Interviewer: The target is Protein ApaG from Bacteroidota.

Target sequence: MFTATTHGITVSVEVRYEPEHSNPALYKYVFSYRVIIENNSDQTVQLLRRHWHIIDGKGLHREVEGEGVVGQQPVLHPGESHRYSSWCPLRTPIGKMYGTYLMMRQHDHQLFMVRIPEFRLEAPQILN

Starting binder: QKKKKKKNTQRVRFTLPDDDDDDDDDGLEVEIRVTVDPNGEFDADDPSVEFLVRRKGSKKWRRVPAAALNLELFDGDIDDLVLAVYQ

Backbone model:
């Protein structure tokens, strides 16, 4: 599990290789990841946007940027958490992801960035 | 109730290699822009999918038809890139 904290907002990520959705013979390696966003600050915040960076084993760099996470812009009161899962297909058995969330403090509408920890995507059979 | 559509535009960016294979390869930046309909309908063939290009370092994006892109140089599945907007 990979973890980062920014301004009292803790982001944790767990990752799994999904062999049932993968086909290495056709260069398709699917990973699922679960994100846990925990508000350890004393302010109510809202997640507005996400920005992912995805790098495969050949160095191809992709970015995904847009509103929300899986169609949601959760509001987190102090001590609350939001969890979601998503997936990432790669053309290589190894890669990595990292990014940021754009958040807003509810009381003054101030925007701030929260780090998503870098995490590695690895298909198990690559270690042979 | 007003039919206010929340325009939700998601973006996927990647670089296509230039046809010049030098060490100083700037590449062509491509952005796939997908406007998600809040009514829940999504189709990779939907005209809400736009392709934009720019040279690296340029601030100016140009809208192009998909047929103008040499997508054979992209080592990946374009449909997976469009679906990635839900990540």
């Amino acid at each position: 599990m990979f973890t980062a904290t920014t301004h009292g907002i803790t982001v944790s990520v767990e990752v799994r290789y999904e062999p049932e959705h993968s086909n290495p013979a056709l260069y398709k390696y699917v990973f699922s990841y679960r994100v846990i966003i925990e508000n350890n600050s004393d302010q109510t915040v809202q997640l507005l946007r996400r920005h992912w960076h995805i790098i495969d084993g050949k160095g191809l760099h992709r970015e995904v940027e847009g509103e929300g996470v899986v169609g949601q812009q959760p509001v987190l009161h102090p001590g609350e958490s939001h969890r979601y899962s998503s997936w990432c297909p790669l053309r290589t058995p190894i890669g990595k992801m990292y990014g940021t969330y754009l958040m807003m403090r509810q009381h003054d509408h101030q925007l701030f960035m929260v780090r998503i920890p870098e995490f590695r995507l690895e298909a198990p059979q690559i270690l042979n | 109730q007003k039919k206010k559509k929340k325009k939700n535009t998601q973006r996927v960016r990647f670089t296509l290699p230039d046809d010049d294979d030098d060490d100083d390869d700037d590449g062509l930046e491509v952005e796939i822009r997908v406007t998600v309909d809040p009514n829940g309908e999504f189709d990779a063939d939907d005209p809400s999918v736009e392709f934009l290009v720019r040279r690296k370092g340029s601030k100016k994006w140009r809208r192009v038809p998909a047929a103008a892109l040499n997508l054979e140089l992209f080592d990946g599945d374009i449909d997976d890139l469009v679906l990635a907007v839900y990540q």

Designer: All structures and effects of sequence changes here are inferred by computation, not measured.

Interviewer: The first mutant combines Lys7Gln, Leu81Met and Leu83Gln. Loop residue Lys7 grazes target Glu67, while Leu81 and Leu83, in the binder's second helix, rest against target Arg62 and Trp87. Can these edits be regarded as beneficial for predicted binding?

Designer: No, they look inconsequential, so the starting binder remains the working design. None of the new residues holds a steady contact, but binder Val12 and Phe14 settle against the target, perhaps compensating.

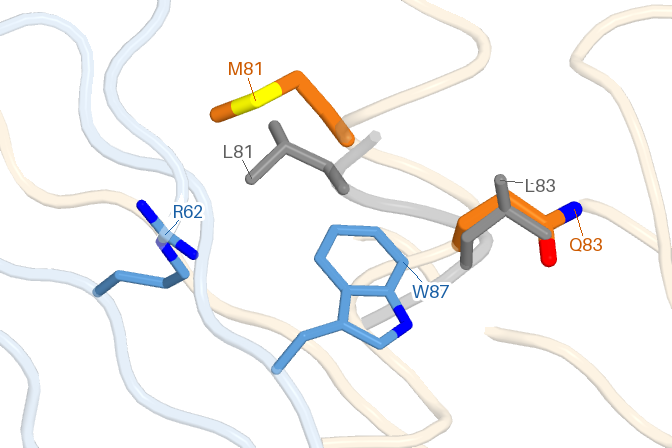
Leu83Gln and Leu81Met near target Arg62 and Trp87, with old side chains gray, new ones orange and target residues blue. Throughout, dashed lines are the polar contacts of just the one model drawn; the description keeps to bonds found in a majority of the models.

Interviewer: Take Ala84Ser and Val85Ala in that helix. Ala84 brushes target Arg50 and Val64, and Val85's backbone hydrogen-bonds to Arg50. Which is predicted to bind more tightly, this mutant or the working design?

Designer: The mutant, which becomes the working design. Ala85 keeps the backbone bond, Ser84 lightly meets target Arg62, Val64 and Pro89, and binder Gln87 reaches target Cys88. A smaller residue at 85 may let the helix end settle closer, though the edits aren't separated.

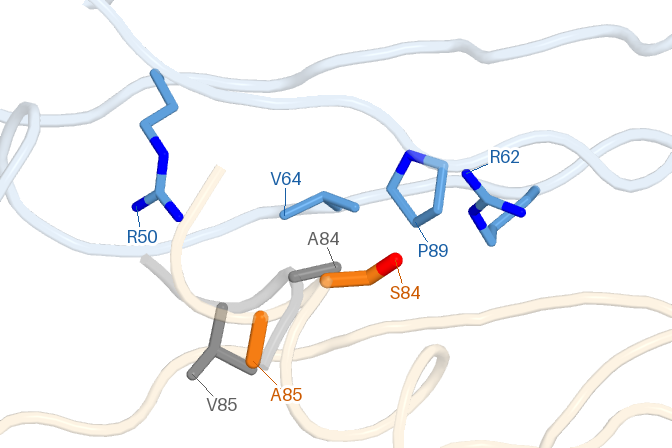
Val85Ala and Ala84Ser with target Arg50, Arg62, Val64 and Pro89.

Interviewer: Asp75Gly changes a loop residue that forms salt bridges with target Lys58 and Arg91, and Ser84Ala reverses the lightly touching serine. Is that bad news for predicted binding?

Designer: Yes, very bad news. Gly75 only skims Arg91, and Ala84 again brushes Arg50 and Val64. Losing an acid between two positive target residues is the likelier cause.

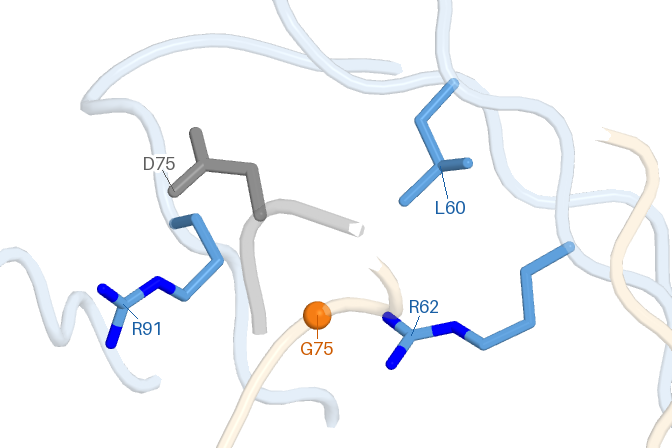
Asp75Gly with target Leu60, Arg62 and Arg91, the old binder laid onto the new pose.

Interviewer: Asn8, on the binder's first strand, grazes target Glu67, and helix residue Tyr86 grazes target Arg50 and Ser86. Does Asn8Thr with Tyr86Arg represent a predicted improvement?

Designer: No, a regression. Thr8 still grazes Glu67, but Arg86 has no steady partner. Its binder neighbors loosen too: Ala85 loses its bond to target Arg50, and Gln87 its bond to target Trp87. That loosening may explain the decline.

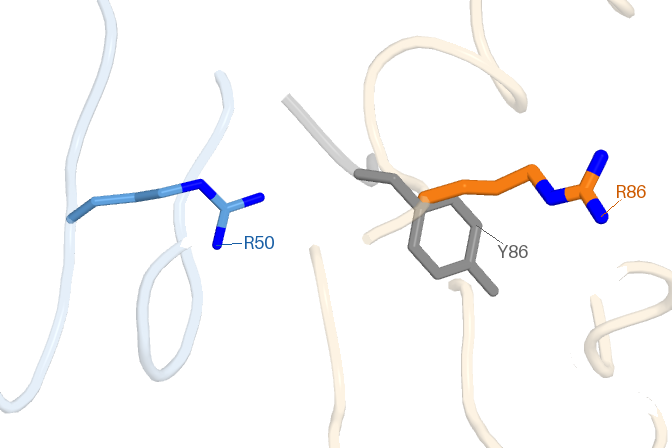
Tyr86Arg beside target Arg50.

Interviewer: On the first strand, Gln10 lies against target Gly66 and hydrogen-bonds to Arg50 and the Glu67 backbone, while Thr15 brushes target His61. Gln10Arg with Thr15Gln: keep or toss, going by the prediction?

Designer: Toss; predicted binding worsens sharply, and no reliable pose emerges. A long, positive side chain near target Arg50 could be repelled, though Thr15Gln may contribute.

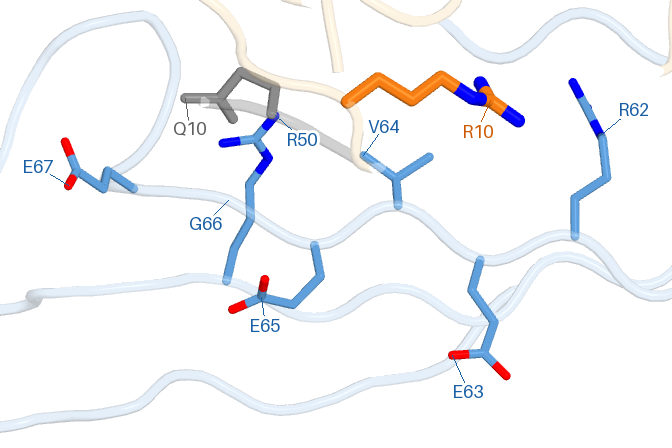
Gln10Arg with target Arg50 and the stretch from Arg62 to Glu67.

Interviewer: Gln10Tyr changes that same glutamine, alongside Arg11Lys and Phe74Leu. Arg11 binds target Glu65 through both backbone and salt bridge, near the like-charged Arg49. Loop residue Phe74 leans on target Leu60. Are these edits expected to be beneficial?

Designer: No, detrimental. Leu74 keeps its contact and Lys11 keeps the backbone pairing, but the salt bridge goes, and Tyr10 makes only glancing contacts. The lost charge pair or the ring's bulk could be responsible.

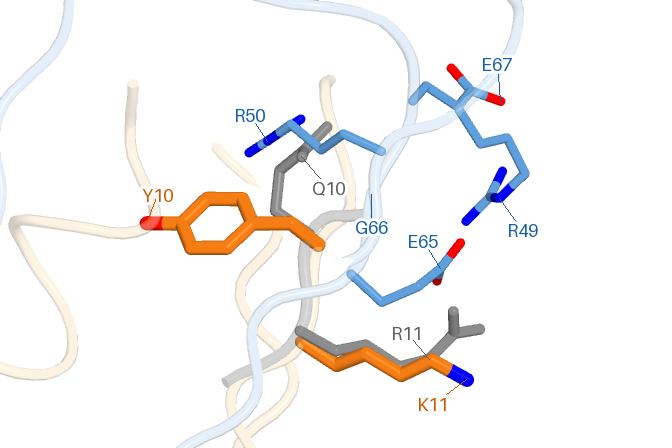
Arg11Lys and Gln10Tyr with target Arg49, Arg50, Glu65, Gly66 and Glu67.

Interviewer: Arg13 pairs backbone to backbone with target Glu63, and Asp75 bridges target Lys58 and Arg91. Which should bind more tightly, the Arg13Asn, Asp75Glu mutant or the working design?

Designer: The working design, by a wide predicted margin; the mutant can't be placed with confidence. Asparagine favors strands less than arginine does, and glutamate keeps the charge but alters the reach. Either might unsettle an anchor.

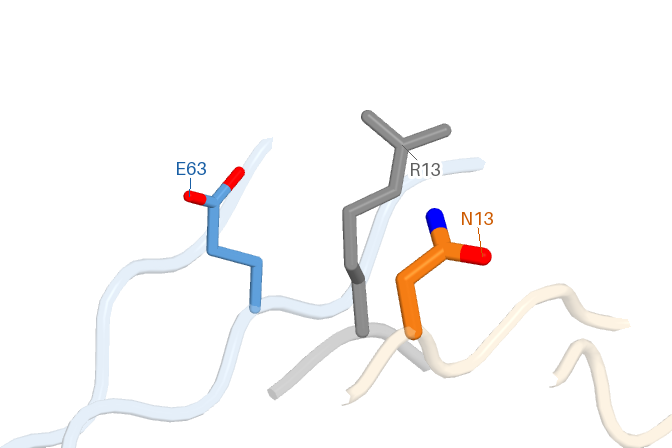
Arg13Asn opposite target Glu63.

Interviewer: Loop residue Lys6 and strand residue Leu16 have no steady partners, and Tyr86 skims target Arg50 and Ser86. Are Lys6Arg, Leu16Phe and Tyr86Arg bad news in the prediction?

Designer: Neither good nor bad, so the working design stays. Arg6 forms a salt bridge with target Glu67, Phe16 meets target Leu60, and strand pairing extends to target His61, while binder Gln10 loses its bond to Glu67. Arg86 keeps the tyrosine's light contacts, so it isn't necessarily disruptive.

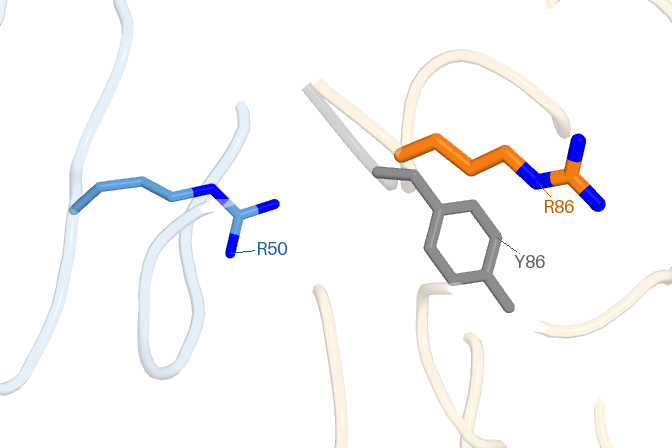
Tyr86Arg next to target Arg50.

Interviewer: Arg11 and Arg13 pair with target Glu65 and Glu63, and Ala85's backbone binds target Arg50. Do Arg11Ala, Arg13Tyr and Ala85Ile improve modelled binding?

Designer: No, they bring a large regression, with no dependable pose. Removing both positive charges from a strand facing two glutamates is a plausible reason, although isoleucine could also crowd the helix end.

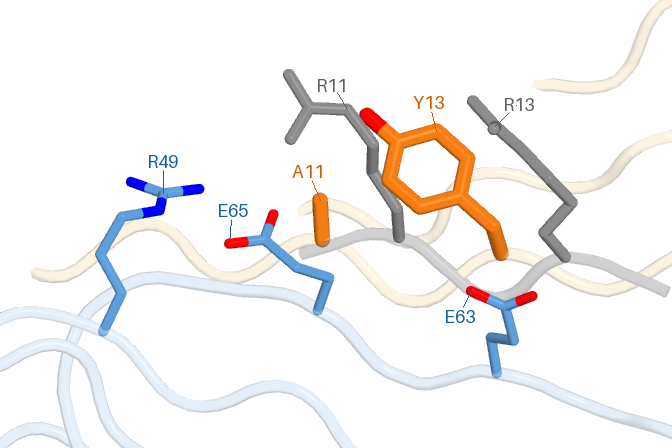
Arg11Ala and Arg13Tyr with target Arg49, Glu63 and Glu65.

Interviewer: Loop residue Gly76 has no steady contact, and helix residue Asp80 forms a salt bridge with target Lys28. Gly76Met with Asp80Glu: keep or toss?

Designer: Keep; predicted binding improves, making this the working design. Met76 covers target Leu60, and Glu80 trades the salt bridge for contact with target Pro89. Both add nonpolar contact, which probably helps, but they share the credit.

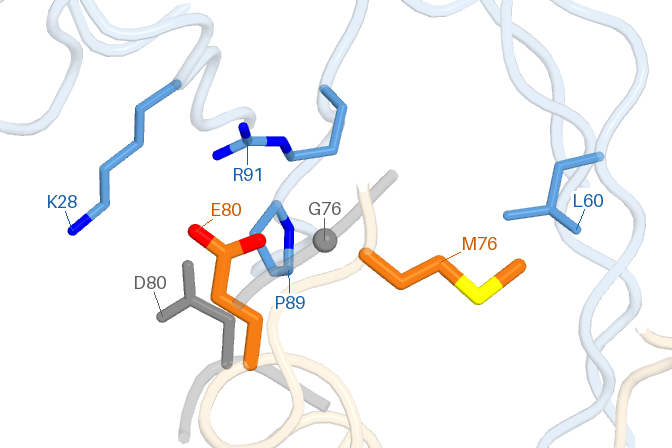
Asp80Glu and Gly76Met with target Lys28, Leu60, Pro89 and Arg91.

Interviewer: Neither Lys6 nor Glu29, on the binder's second strand, steadily touches the target. Can Lys6Arg with Glu29Gln be regarded as beneficial?

Designer: No, it is predicted to be strongly detrimental. Arg6 again bridges to target Glu67 and Gln29 stays clear, yet binder Asp75 loses target Lys58 and Met76 leaves target Leu60. Those losses may matter, but the edited residues' contacts don't explain them.

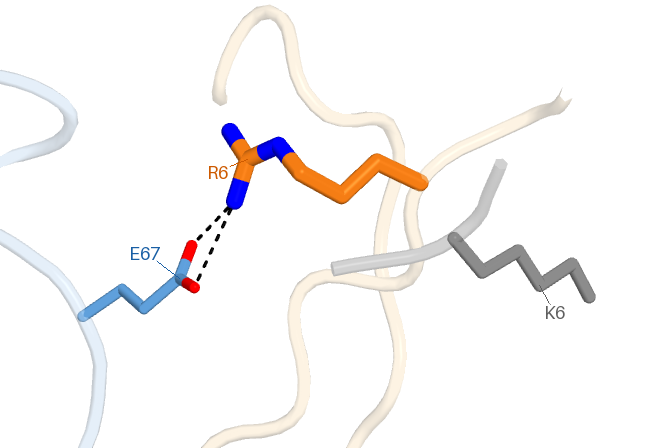
Lys6Arg near target Glu67.

Interviewer: Along the helix, Glu80 rests on target Pro89, Leu81 grazes target Arg62, and Ser84 now hydrogen-bonds to that arginine. Compare Glu80Leu, Leu81Ser and Ser84Ala with the working design: which looks tighter?

Designer: The working design is predicted far tighter. Leu80 and Ala84 lose steady contact, Ser81 only brushes target Trp87, and the pose shifts. The helix likely needs some polar groups against this arginine-rich surface.

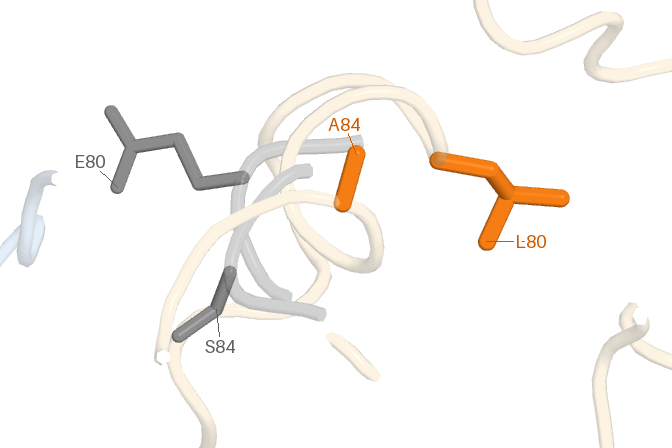
Ser84Ala and Glu80Leu, with the old binder laid onto the new pose.

Interviewer: Strand residue Val12 skims target Arg62 through Val64, and Glu80 touches target Pro89. The binder's terminal Gln87 hydrogen-bonds to target Arg62 and Trp87 and touches Cys88. Are Val12Gln, Glu80Tyr and Gln87Val bad news?

Designer: Yes, predicted binding drops steeply. Yet Val87 enters a pocket of target Tyr33, Trp52, Ile54 and Cys88, and Gln12 and Tyr80 both hydrogen-bond to Arg62. Binder Gln10 loses its hold on target Gly66 and Glu67, but the contacts hardly explain so large a fall.

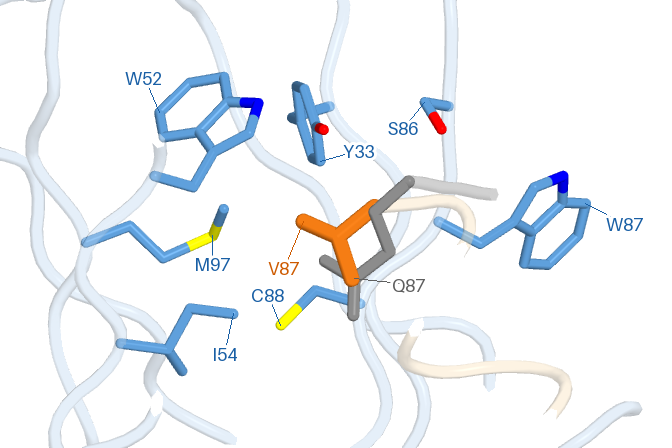
Gln87Val among target Tyr33, Trp52, Ile54, Trp87 and Cys88.

Interviewer: Arg11 bridges to target Glu65, its strand neighbor Phe14 lies against target Arg62, and Gln87 bonds to Arg62 and Trp87. Do Arg11Glu, Phe14Asn and Gln87Leu represent a predicted improvement?

Designer: No, a severe regression, leaving no trustworthy pose. Glu11 would face another acid, and Asn14 gives up an aromatic surface. With the strand so altered, this says little about leucine at 87.

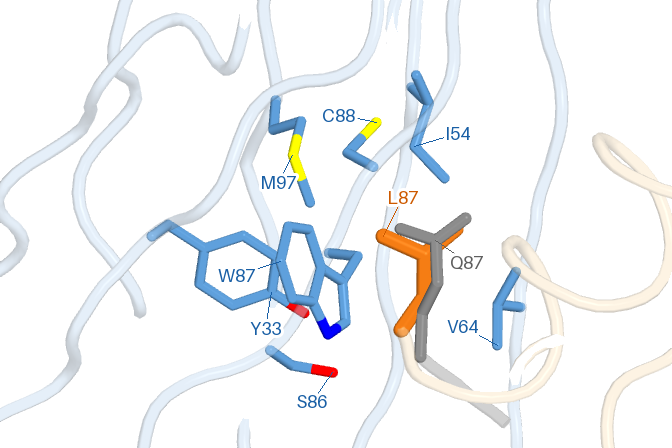
Gln87Leu with target Tyr33, Ile54, Trp87, Cys88 and Met97.

Interviewer: Asn8 grazes target Glu67, Gln10 engages target Arg50, Gly66 and Glu67, and Gln87 has those same terminal bonds. Asn8Thr, Gln10Thr and Gln87Ile: keep or toss?

Designer: Keep; modelled binding improves, and this becomes the working design. Ile87 nestles among target Tyr33, Trp52, Ile54, Cys88 and Pro89, its backbone bonded to Arg50. Thr10 retains only Gly66, and Thr8 still grazes Glu67. Filling the hydrophobic pocket plausibly outweighs the lost hydrogen bonds, and threonine suits strands, though no edit is isolated.

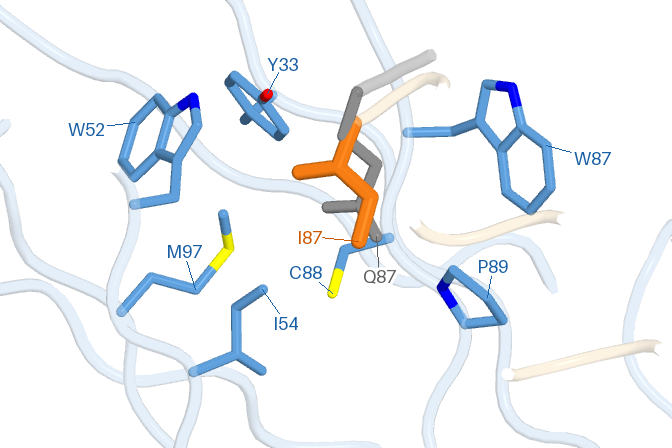
Gln87Ile among target Tyr33, Trp52, Ile54, Cys88 and Pro89.

Interviewer: Val12 now sits against target Val64, and Leu16 has no steady partner. Can Val12Ile with Leu16Phe be considered beneficial for predicted binding?

Designer: No, it is detrimental. Ile12 adds target Arg62 and Phe16 reaches target Leu60, but binder Thr10, Met76 and Glu80 lose contacts. The bulkier strand may gain its hold at the expense of the loop and helix.

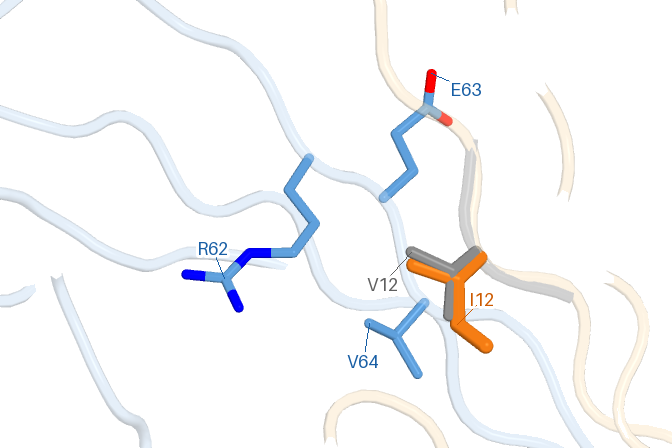
Val12Ile with target Arg62, Glu63 and Val64.

Interviewer: Val49, on the third strand, has no steady target contact, Asp75 bridges target Lys58 and Arg91, and Ile87 fills the pocket. Which is expected to bind more tightly, the Val49Phe, Asp75Gly, Ile87Gln mutant or the working design?

Designer: The working design. Phe49 stays clear, Gly75 loses both salt bridges, and Gln87 keeps backbone bonds and touches target Trp87 but gives up the pocket packing. Both losses probably count.

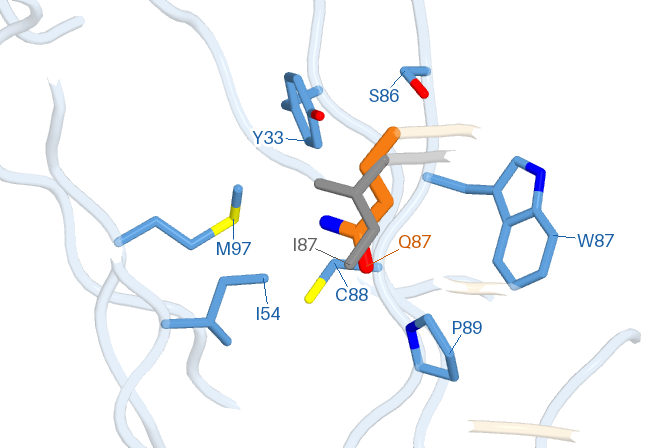
Ile87Gln with target Tyr33, Ile54, Trp87, Cys88 and Pro89.

Interviewer: Loop residue Lys5 has no steady partner, Thr10 lies on target Gly66, and Phe14 on target Arg62. Are Lys5Glu, Thr10Val and Phe14Tyr bad news for predicted binding?

Designer: Yes, bad news. Glu5 stays clear, Val10 touches only lightly, and Tyr14 adds target Leu60. Strand pairing extends to target His61, but binder Met76, Glu80 and Leu81 lose their contacts, suggesting the same trade-off between strand and helix.

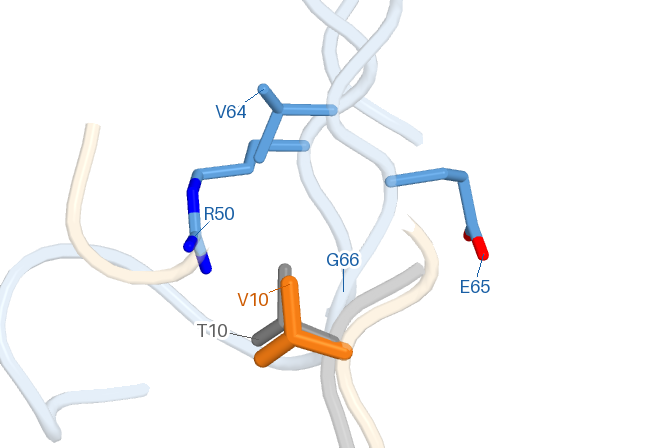
Thr10Val with target Arg50, Val64, Glu65 and Gly66.

Interviewer: Which design comes out best overall?

Designer: The one carrying Asn8Thr, Gln10Thr, Gly76Met, Asp80Glu, Ala84Ser, Val85Ala and Gln87Ile. It is predicted to bind far better than the start, with a confidently modelled interface.

Final sequence: QKKKKKKTTTRVRFTLPDDDDDDDDDGLEVEIRVTVDPNGEFDADDPSVEFLVRRKGSKKWRRVPAAALNLELFDMDIDELVLSAYI

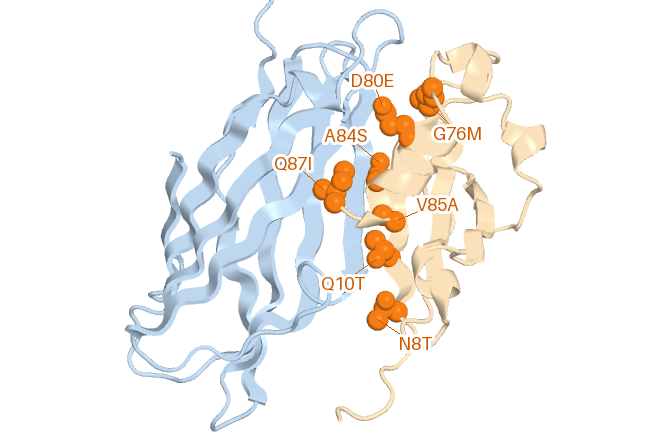
The final complex, target pale blue and binder pale orange, with side chains that differ from the start as orange spheres.

Interviewer: What does this target want from a binder?

Designer: The predictions favor a binder strand paired with target Glu63 and Glu65, carrying arginines at 11 and 13, compact threonine and valine at 10 and 12, and phenylalanine at 14 against target Arg62. In the loop, they favor aspartate at 75 for target Lys58 and Arg91, and hydrophobic methionine at 76 over target Leu60. The helix does best with glutamate at 80 by target Pro89, serine at 84 bonding to Arg62, and alanine at 85, its backbone bonded to target Arg50. At 87, isoleucine suits the pocket of target Tyr33, Trp52 and Ile54.

They disfavor removing the strand's positive charges or the loop's aspartate, placing bulky residues at 10, and adding strand contacts at the cost of the loop and helix. Since the edits all come in groups, each single-position preference remains an inference.